The surface this binder covers is a broad spread of strands, bordered by loops and a short helical stretch, where aromatic and aliphatic side chains mix with charged ones. It belongs to a PhnB-like domain-containing protein from Bacillota.

Target sequence: MLIPHLHFNGNCKEAISLYEKAFNTKADSIIQNSDYAPEEYKNDNRIAHAVMPIHGQKVFFNDRFGKKDTSTDIAVHLIVMFKSEADLLSCYDIMKEGSTTIDPLETLPYSPLAVQFIDKFGVQWGFMVDPSGEG

Starting minibinder, 73 residues: SKYRRMEIYKQFTHEGKPYTALLIDENGKASMRVRLPGSDEFIEFSKLSKEHKEIVHEGINSGRALVRLREVN

Modelled complex:
Amino acid sequence: MLIPHLHFNGNCKEAISLYEKAFNTKADSIIQNSDYAPEEYKNDNRIAHAVMPIHGQKVFFNDRFGKKDTSTDIAVHLIVMFKSEADLLSCYDIMKEGSTTIDPLETLPYSPLAVQFIDKFGVQWGFMVDPSGEG
Amino acid sequence: SKYRRMEIYKQFTHEGKPYTALLIDENGKASMRVRLPGSDEFIEFSKLSKEHKEIVHEGINSGRALVRLREVN
């Protein structure tokens, strides 16, 4: 499964509204920073995460900000869900040449194996194993 | 909605150390738990130190957080 993750600079909520209209769809979840931390972030209505189906494809959204966000040049990264560790490793072994590692190969609490990198062509990828195949 | 709970795992690295945030949307009510570097457990966002709250706030709102979605009915 391939999942696009779109990054915005404070206007994600406006973009979600436009895409809902254009694609005749509805976000499955929209979480603002104030939603999970109303005391700390009561005036922070930027999108922490949103999920929307576009033509049957899950798409992820957030507003990006923060210190040292060098990824401000990359508006989209691609998430690839592999069914097995072997398939992930085979693919990554080919793609890692000339890449910049964001997160090295490791076990995550929600995935047996994951890696995040920018390939030699400037495309940001997140690879993870999802044995369920749901993403 | 057909599901009762959506679990959104966000992993990011701060100063070479891994953080995992778990955003939970349960019937339109949002909360967060966090697994800090070197820990085996998720703790409530409200129980984090001010420093860790700031790290997580920036990390989950970066272009570099790796996300997995889990839907629970």
């Amino acid at each position: 499964m391939l999942i696009p993750h779109l990054h915005f600079n404070g206007n994600c909520k406006e973009a979600i509204s436009l895409y809902e209209k254009a694609f005749n769809t509805k976000a499955d979840s929209i979480i603002q920073n104030s939603d999970y931390a109303p005391e700390e972030y009561k005036n922070d209505n930027r999108i922490a995460h949103a999920v929307m189906p576009i033509h049957g494809q899950k798409v992820f959204f957030n507003d990006r900000f923060g210190k040292k966000d060098t990824s401000t040049d990359i508006a989209v990264h691609l998430i690839v869900m592999f069914k097995s560790e072997a398939d992930l490793l085979s693919c990554y072994d080919i793609m890692k040449e000339g890449s910049t590692t964001i997160d090295p190969l490791e076990t995550l609490p929600y995935s047996p194996l994951a890696v995040q990198f920018i390939d030699k062509f400037g495309v940001q990828w997140g690879f993870m194993v999802d044995p369920s195949g749901e993403g | 909605s057909k599901y009762r709970r959506m679990e959104i795992y966000k992993q990011f690295t701060h100063e070479g150390k891994p953080y995992t945030a778990l955003l939970i949307d349960e019937n339109g009510k949002a909360s967060m738990r966090v697994r800090l570097p070197g820990s085996d457990e998720f703790i409530e966002f409200s129980k984090l130190s001010k420093e860790h709250k700031e790290i997580v706030h920036e990390g989950i709102n970066s272009g570099r957080a790796l996300v997995r979605l889990r839907e629970v009915n």

All structures and binding outcomes here are computed, not measured. Each step edits the binder, beginning from the best design so far, which we call the baseline.

## Step 1: R35M

Binder Arg35, on strand 3, rests against target Pro109. Would R35M strengthen the binder's grip?

Result: Yes, predicted binding strengthens, and R35M joins the baseline. Methionine keeps the same contact, and its uncharged side chain probably suits the nonpolar proline ring better.

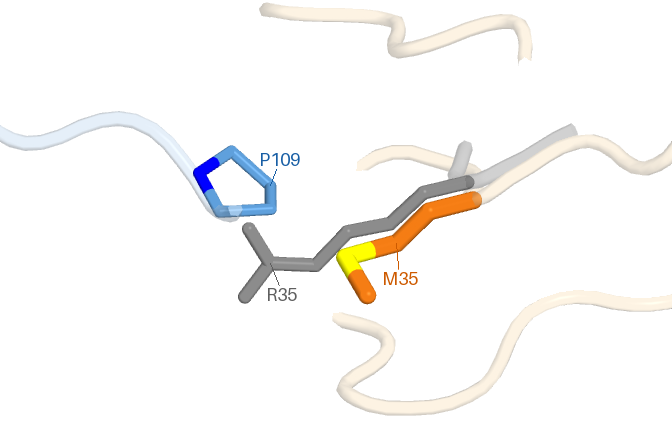
R35M beside target Pro109, with the old side chain gray, the new one orange and the target blue. Here and below, any dashes link polar atoms that lie close in one sampled model; the text follows the consensus of the predictions, so the two can differ.

## Step 2: L23G

Binder Leu23, on strand 2, lies against target Ile31 and Tyr36. Gain, loss or no change from L23G?

Result: A large predicted loss, so the baseline stands. No reliable bound arrangement emerges. Glycine removes the hydrophobic side chain and may also loosen the strand.

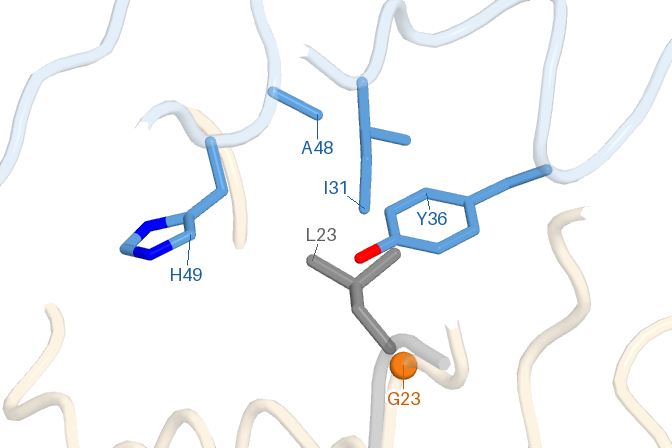
L23G near target Ile31, Tyr36, Ala48 and His49.

## Step 3: D25L and F45V

Binder Asp25, on strand 2, hydrogen-bonds to target Ser29 and touches Ile31. Binder Phe45, in a loop, covers target Tyr36, Ala37 and Tyr41. Is the D25L/F45V variant worse at binding than the baseline?

Result: Yes, it is predicted to be worse, and is dropped. Leucine touches target Ser29 without the hydrogen bond, and valine only grazes target Tyr36. Either loss could be responsible.

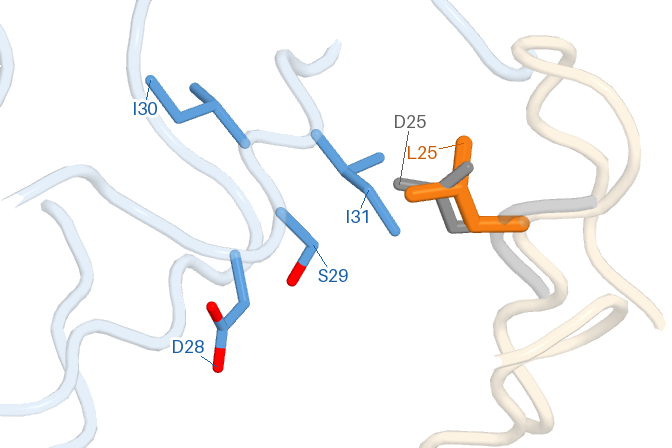
D25L near target Asp28, Ser29 and Ile31.

## Step 4: L66V

Binder Leu66, on strand 4, sits against target Gly126 and Met128, while its backbone hydrogen-bonds to target Tyr110. What is the net effect of L66V?

Result: A large net loss in predicted binding, so leucine stays. Valine keeps the backbone bond, but its side chain meets target Gln116 instead. It is probably too short to reach leucine's partners.

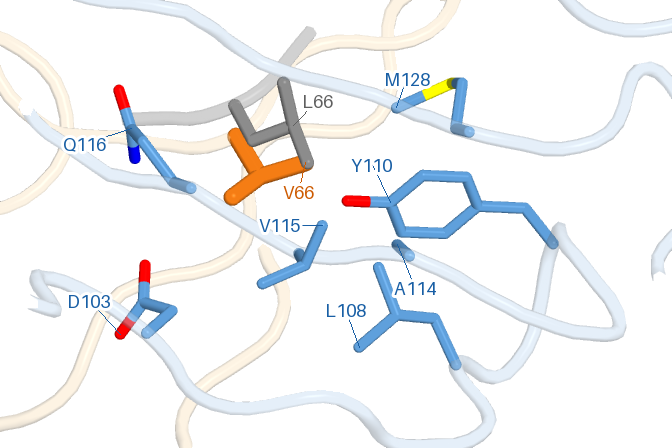
L66V among target Tyr110, Gln116 and Met128.

## Step 5: L23A, D25K and L66F

Recall that binder Leu23 meets target Ile31 and Tyr36, binder Asp25 meets target Ser29 and Ile31, and binder Leu66 meets target Gly126 and Met128. Would L23A, D25K and L66F together tighten the grip?

Result: No, the predicted grip is far weaker, and none is kept. The binder cannot be placed with confidence. Shortening its Leu23 echoes step 2, but the three effects cannot be separated.

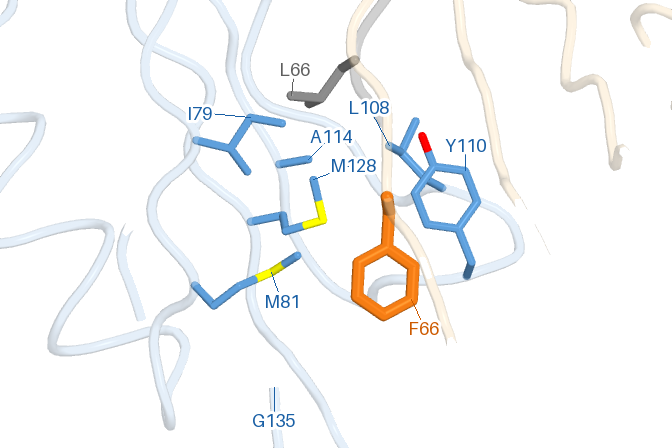
L66F, laid onto the earlier design's pose, near target Ile79, Tyr110 and Met128.

## Step 6: V67K

Binder Val67, on strand 4, nestles against target His5, His49 and Phe60. Gain, loss or no change from V67K?

Result: A large computed loss, so valine stays. Lysine leaves the histidines and merely brushes target Phe60, Ile79, Met81, Tyr110 and Met128. Placing a charge among such nonpolar neighbours is likely costly.

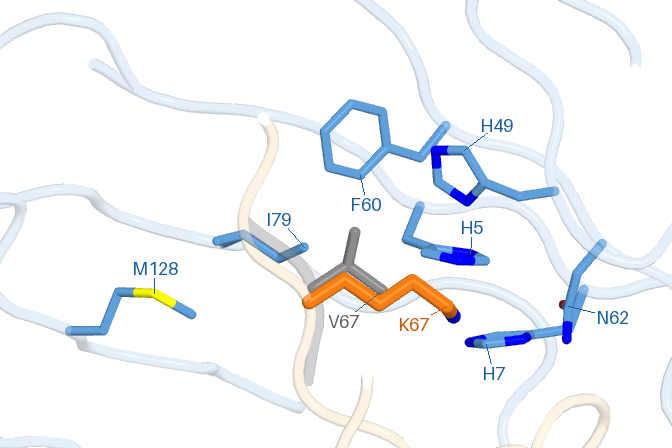
V67K among target His5, His49, Phe60 and Ile79.

## Step 7: Q11A, T13K and A30I

On binder strand 1, Gln11 touches target Leu108 and Tyr110, and binder Thr13 hydrogen-bonds to target Asp103. Binder Ala30, on strand 3, meets target Ile31 and Asp35. Does the Q11A/T13K/A30I variant bind worse than the baseline?

Result: No, it is predicted to bind better, and becomes the baseline. Alanine preserves glutamine's contacts, lysine forms a salt bridge with target Glu106, and isoleucine additionally reaches target Tyr36. Charge pairing and extra hydrophobic contact may both help, though no edit is isolated.

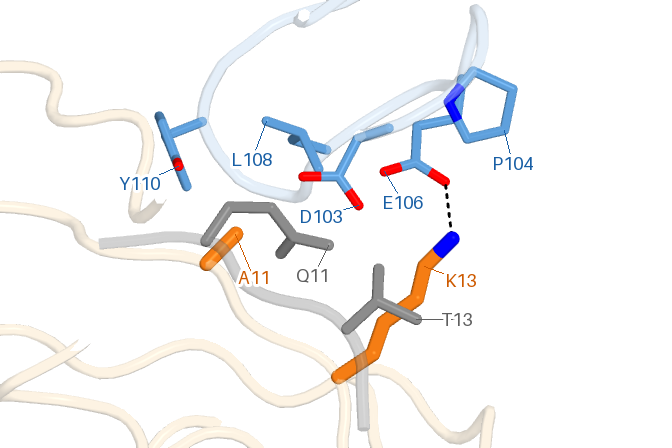
Q11A and T13K near target Asp103, Glu106, Leu108 and Tyr110.

## Step 8: R4M

Binder Arg4, in a loop, only skims target Asp28. What does R4M do to binding overall?

Result: Essentially no net effect is predicted, and the baseline holds. Methionine finds no lasting partner, and the arginine contact apparently contributes little.

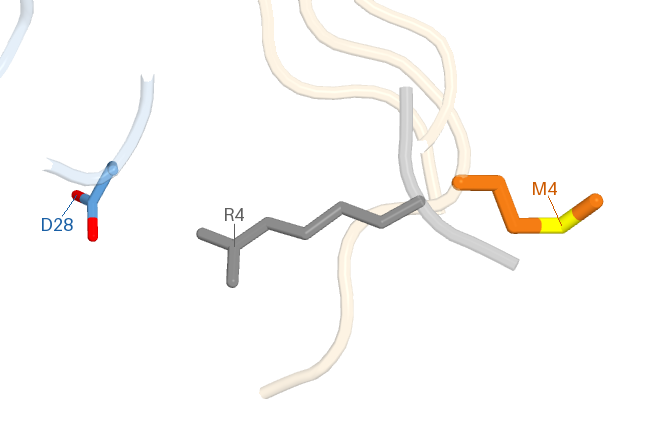
R4M near target Asp28.

## Step 9: K10Y, A65S and L66F

Binder Lys10, on strand 1, hydrogen-bonds to the backbone of target Ala48 and lies along His49. Binder Ala65, in a loop, grazes target His5 and His77. Binder Leu66 now contacts target Ile79, Gly126 and Met128. Would K10Y, A65S and L66F strengthen the hold?

Result: No, modelled binding weakens sharply, and all three are discarded. Tyrosine adds a hydrogen bond to target His49, and serine makes only glancing contact. Phenylalanine trades target Ile79 and Gly126 for Leu108, Tyr110, Ala114 and Gln116, while binder Val67 loses target His49. Disturbance of strand 4 is a plausible but unproven cause.

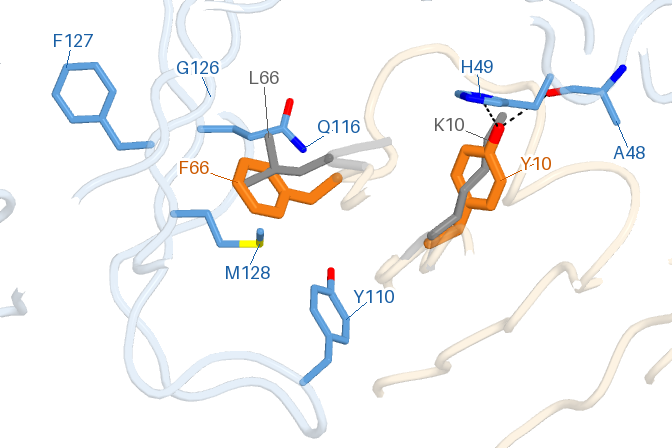
L66F and K10Y with target Ala48, His49, Tyr110, Gln116 and Met128.

## Step 10: D25A and H57L

Binder Asp25 still hydrogen-bonds to target Ser29. Binder His57, on the helix, touches target Asn33, Tyr41 and Phe65 and hydrogen-bonds to Asp44. Gain, loss or no change from D25A with H57L?

Result: A large loss in predicted binding, leaving the baseline unchanged. Alanine makes no stable contact, and leucine retains only target Asn33 and Tyr41. The missing hydrogen bonds and lost aromatic contact may all contribute.

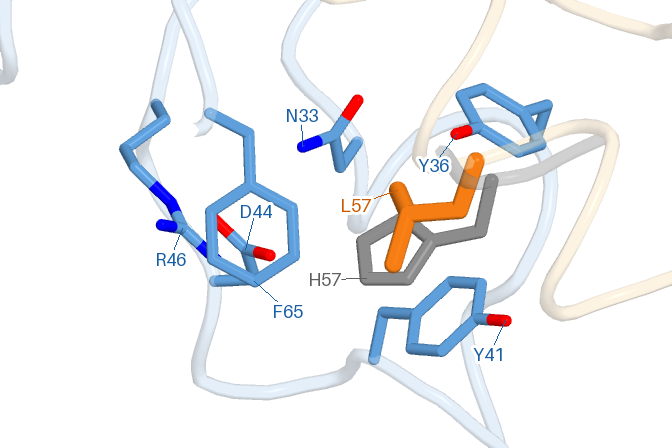
H57L among target Asn33, Tyr41, Asp44 and Phe65.

## Step 11: I30Y, H57M and R68Y

Binder Ile30 meets target Ile31, Asp35 and Tyr36, and binder His57 sits as just described. Binder Arg68, on strand 4, contacts target Tyr110 and Met128, pairs with Asp130, and hydrogen-bonds to Ser132 and the Tyr110 backbone. Is the I30Y/H57M/R68Y variant a poorer binder than the baseline?

Result: Yes, it is predicted to be poorer, and is set aside. Binder Tyr30 keeps the same partners, while methionine loses target Asp44 and Phe65. Binder Tyr68 exchanges arginine's polar bonds for contact with target Met81 and Pro131. Binder Leu23 and Phe45 lose target Ile31 and Tyr36 respectively, perhaps through crowding, but the cause remains unresolved.

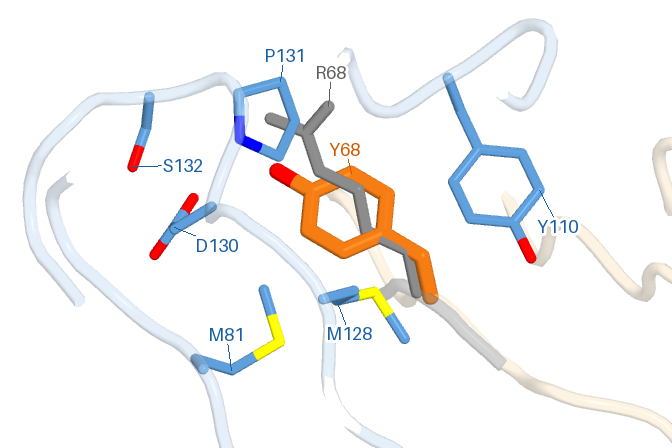
R68Y near target Met81, Tyr110, Asp130 and Pro131.

## Step 12: H57F and L66Y

Binder His57 links target Asn33, Tyr41, Asp44 and Phe65, while binder Leu66 rests on target Ile79, Gly126 and Met128. What is the net effect of H57F with L66Y?

Result: Predicted binding is about level, so the baseline stays. Phenylalanine keeps histidine's partners except target Asp44. Tyrosine leaves target Ile79 and Gly126 for a site including Asp103, Leu108 and Ala114, and hydrogen-bonds to the backbones of target Val115 and Gln116. Those bonds may compensate for the move, although the two edits could also offset each other.

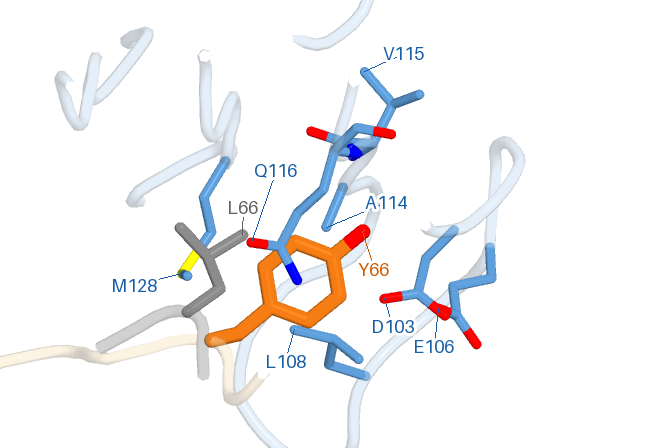
L66Y among target Asp103, Leu108, Val115 and Gln116.

## Step 13: L69M

Binder Leu69, on strand 4, leans on target Val51, Lys58 and Phe60. Would L69M improve the grip?

Result: No, predicted binding stays roughly where it is, and leucine remains. Methionine reaches the same residues, suggesting that either hydrophobic side chain serves.

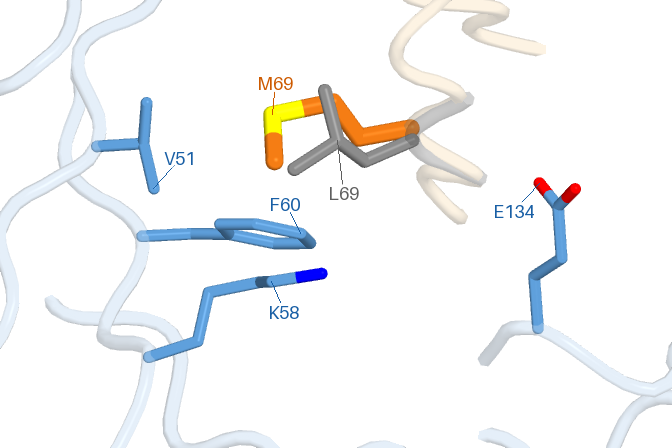
L69M beside target Val51, Lys58 and Phe60.

## Step 14: I8Y

Binder Ile8, on strand 1, touches target His49. Gain, loss or no change from I8Y?

Result: No appreciable change is predicted, and the edit is not kept. Tyrosine adds a hydrogen bond to target Ser29 and contact with Ile31 and Val51. However, binder Met6 and Leu69 lose target Val51, and binder Lys10 no longer lies along target His49. The ring seems to take over surface its neighbours already cover.

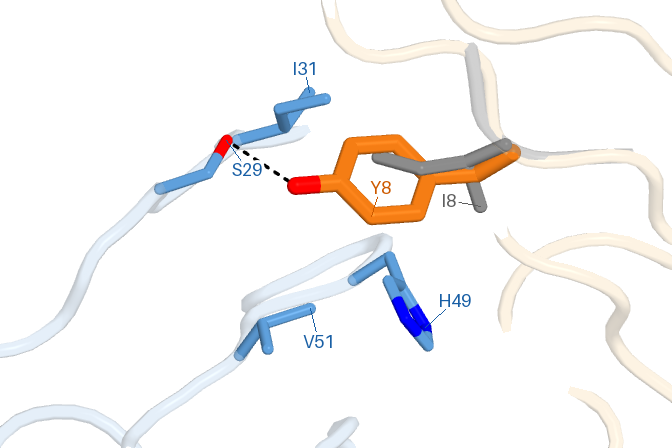
I8Y among target Ser29, Ile31, His49 and Val51.

## Step 15: R4M and A65L

In the binder's loops, Arg4 lightly touches target Asp28, and binder Ala65 skims target His5 and His77. Is the R4M/A65L variant worse at binding than the baseline?

Result: No, the predictions are comparable, and the baseline stands. Methionine again has no steady partner. Leucine hydrogen-bonds to target His77 through its backbone, so the larger side chain appears to add little.

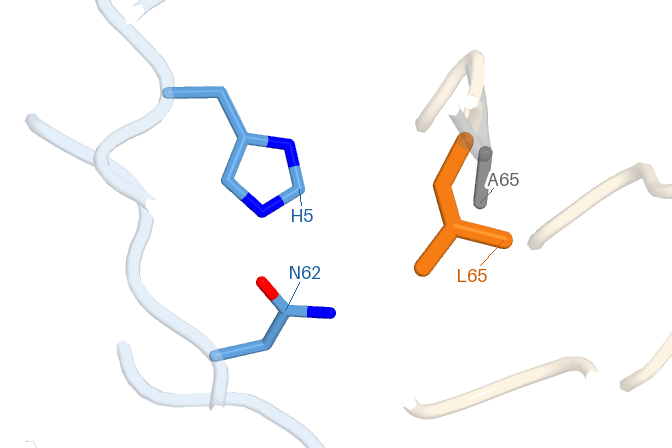
A65L near target His5 and Asn62.

## Step 16: S46K and R68Y

Binder Ser46, in a loop, has no regular target partner. Binder Arg68 lies against target Tyr110 and Met128, with polar links to Tyr110, Asp130 and Ser132. What is the net effect of S46K with R68Y?

Result: A net gain in predicted binding, and both edits are kept. Lysine just reaches target Glu40, while tyrosine settles against target Met81, Tyr110, Met128 and Pro131. Nonpolar contact may outweigh the lost salt bridge, and lysine may add weak charge attraction. The same tyrosine contacts accompany a loss in step 11, so neither edit earns sole credit.

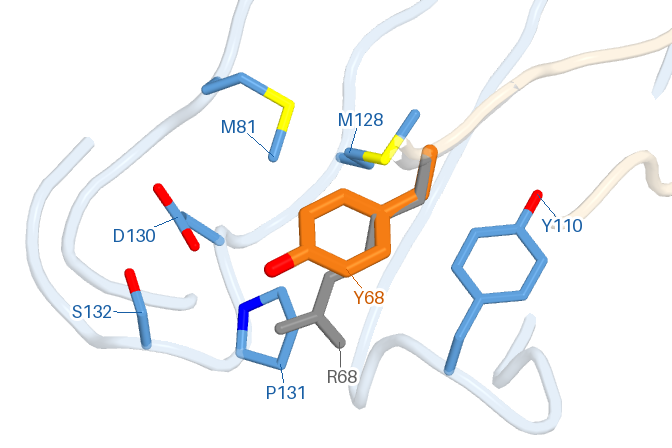
R68Y among target Met81, Tyr110, Met128 and Pro131.

## What the target asks of a binder

The best design comes from step 16 and carries Q11A, T13K, A30I, R35M, S46K and R68Y. It is predicted to bind far better than the start, with a confidently modelled interface.

Final sequence: SKYRRMEIYKAFKHEGKPYTALLIDENGKISMRVMLPGSDEFIEFKKLSKEHKEIVHEGINSGRALVYLREVN

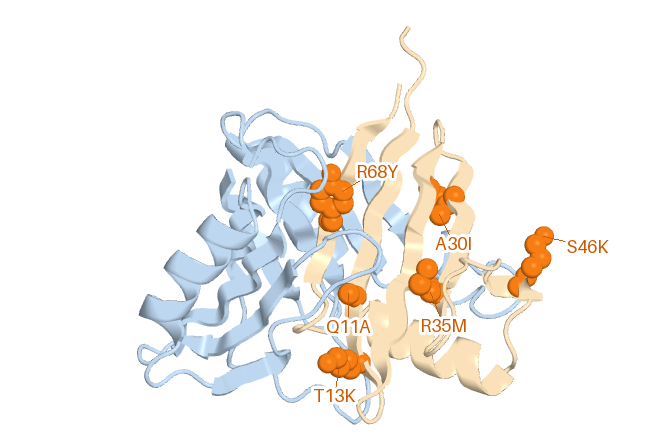
The final complex, with the target pale blue, the binder pale orange and side chains that differ from the start as orange spheres.

The predictions favor hydrophobic anchors: binder Leu23 against target Ile31 and Tyr36, binder Leu66 against target Ile79, Gly126 and Met128, and binder Val67 against target His49 and Phe60. They also prefer methionine to arginine at binder position 35, beside target Pro109.

Combined edits give less certain support, on the binder, for isoleucine at 30, tyrosine at 68, lysines at 13 and 46 near acidic target residues, and retention of Asp25, Phe45 and an aromatic ring at 57. The edits at binder positions 4, 8 and 69 matter little.

The predictions argue against stripping the side chain from binder position 23, putting a positive charge at 67 or shortening 66. Phenylalanine at 66 appears only in much poorer variants, whereas tyrosine, which can hydrogen-bond to the target's backbone, is tolerated alongside H57F.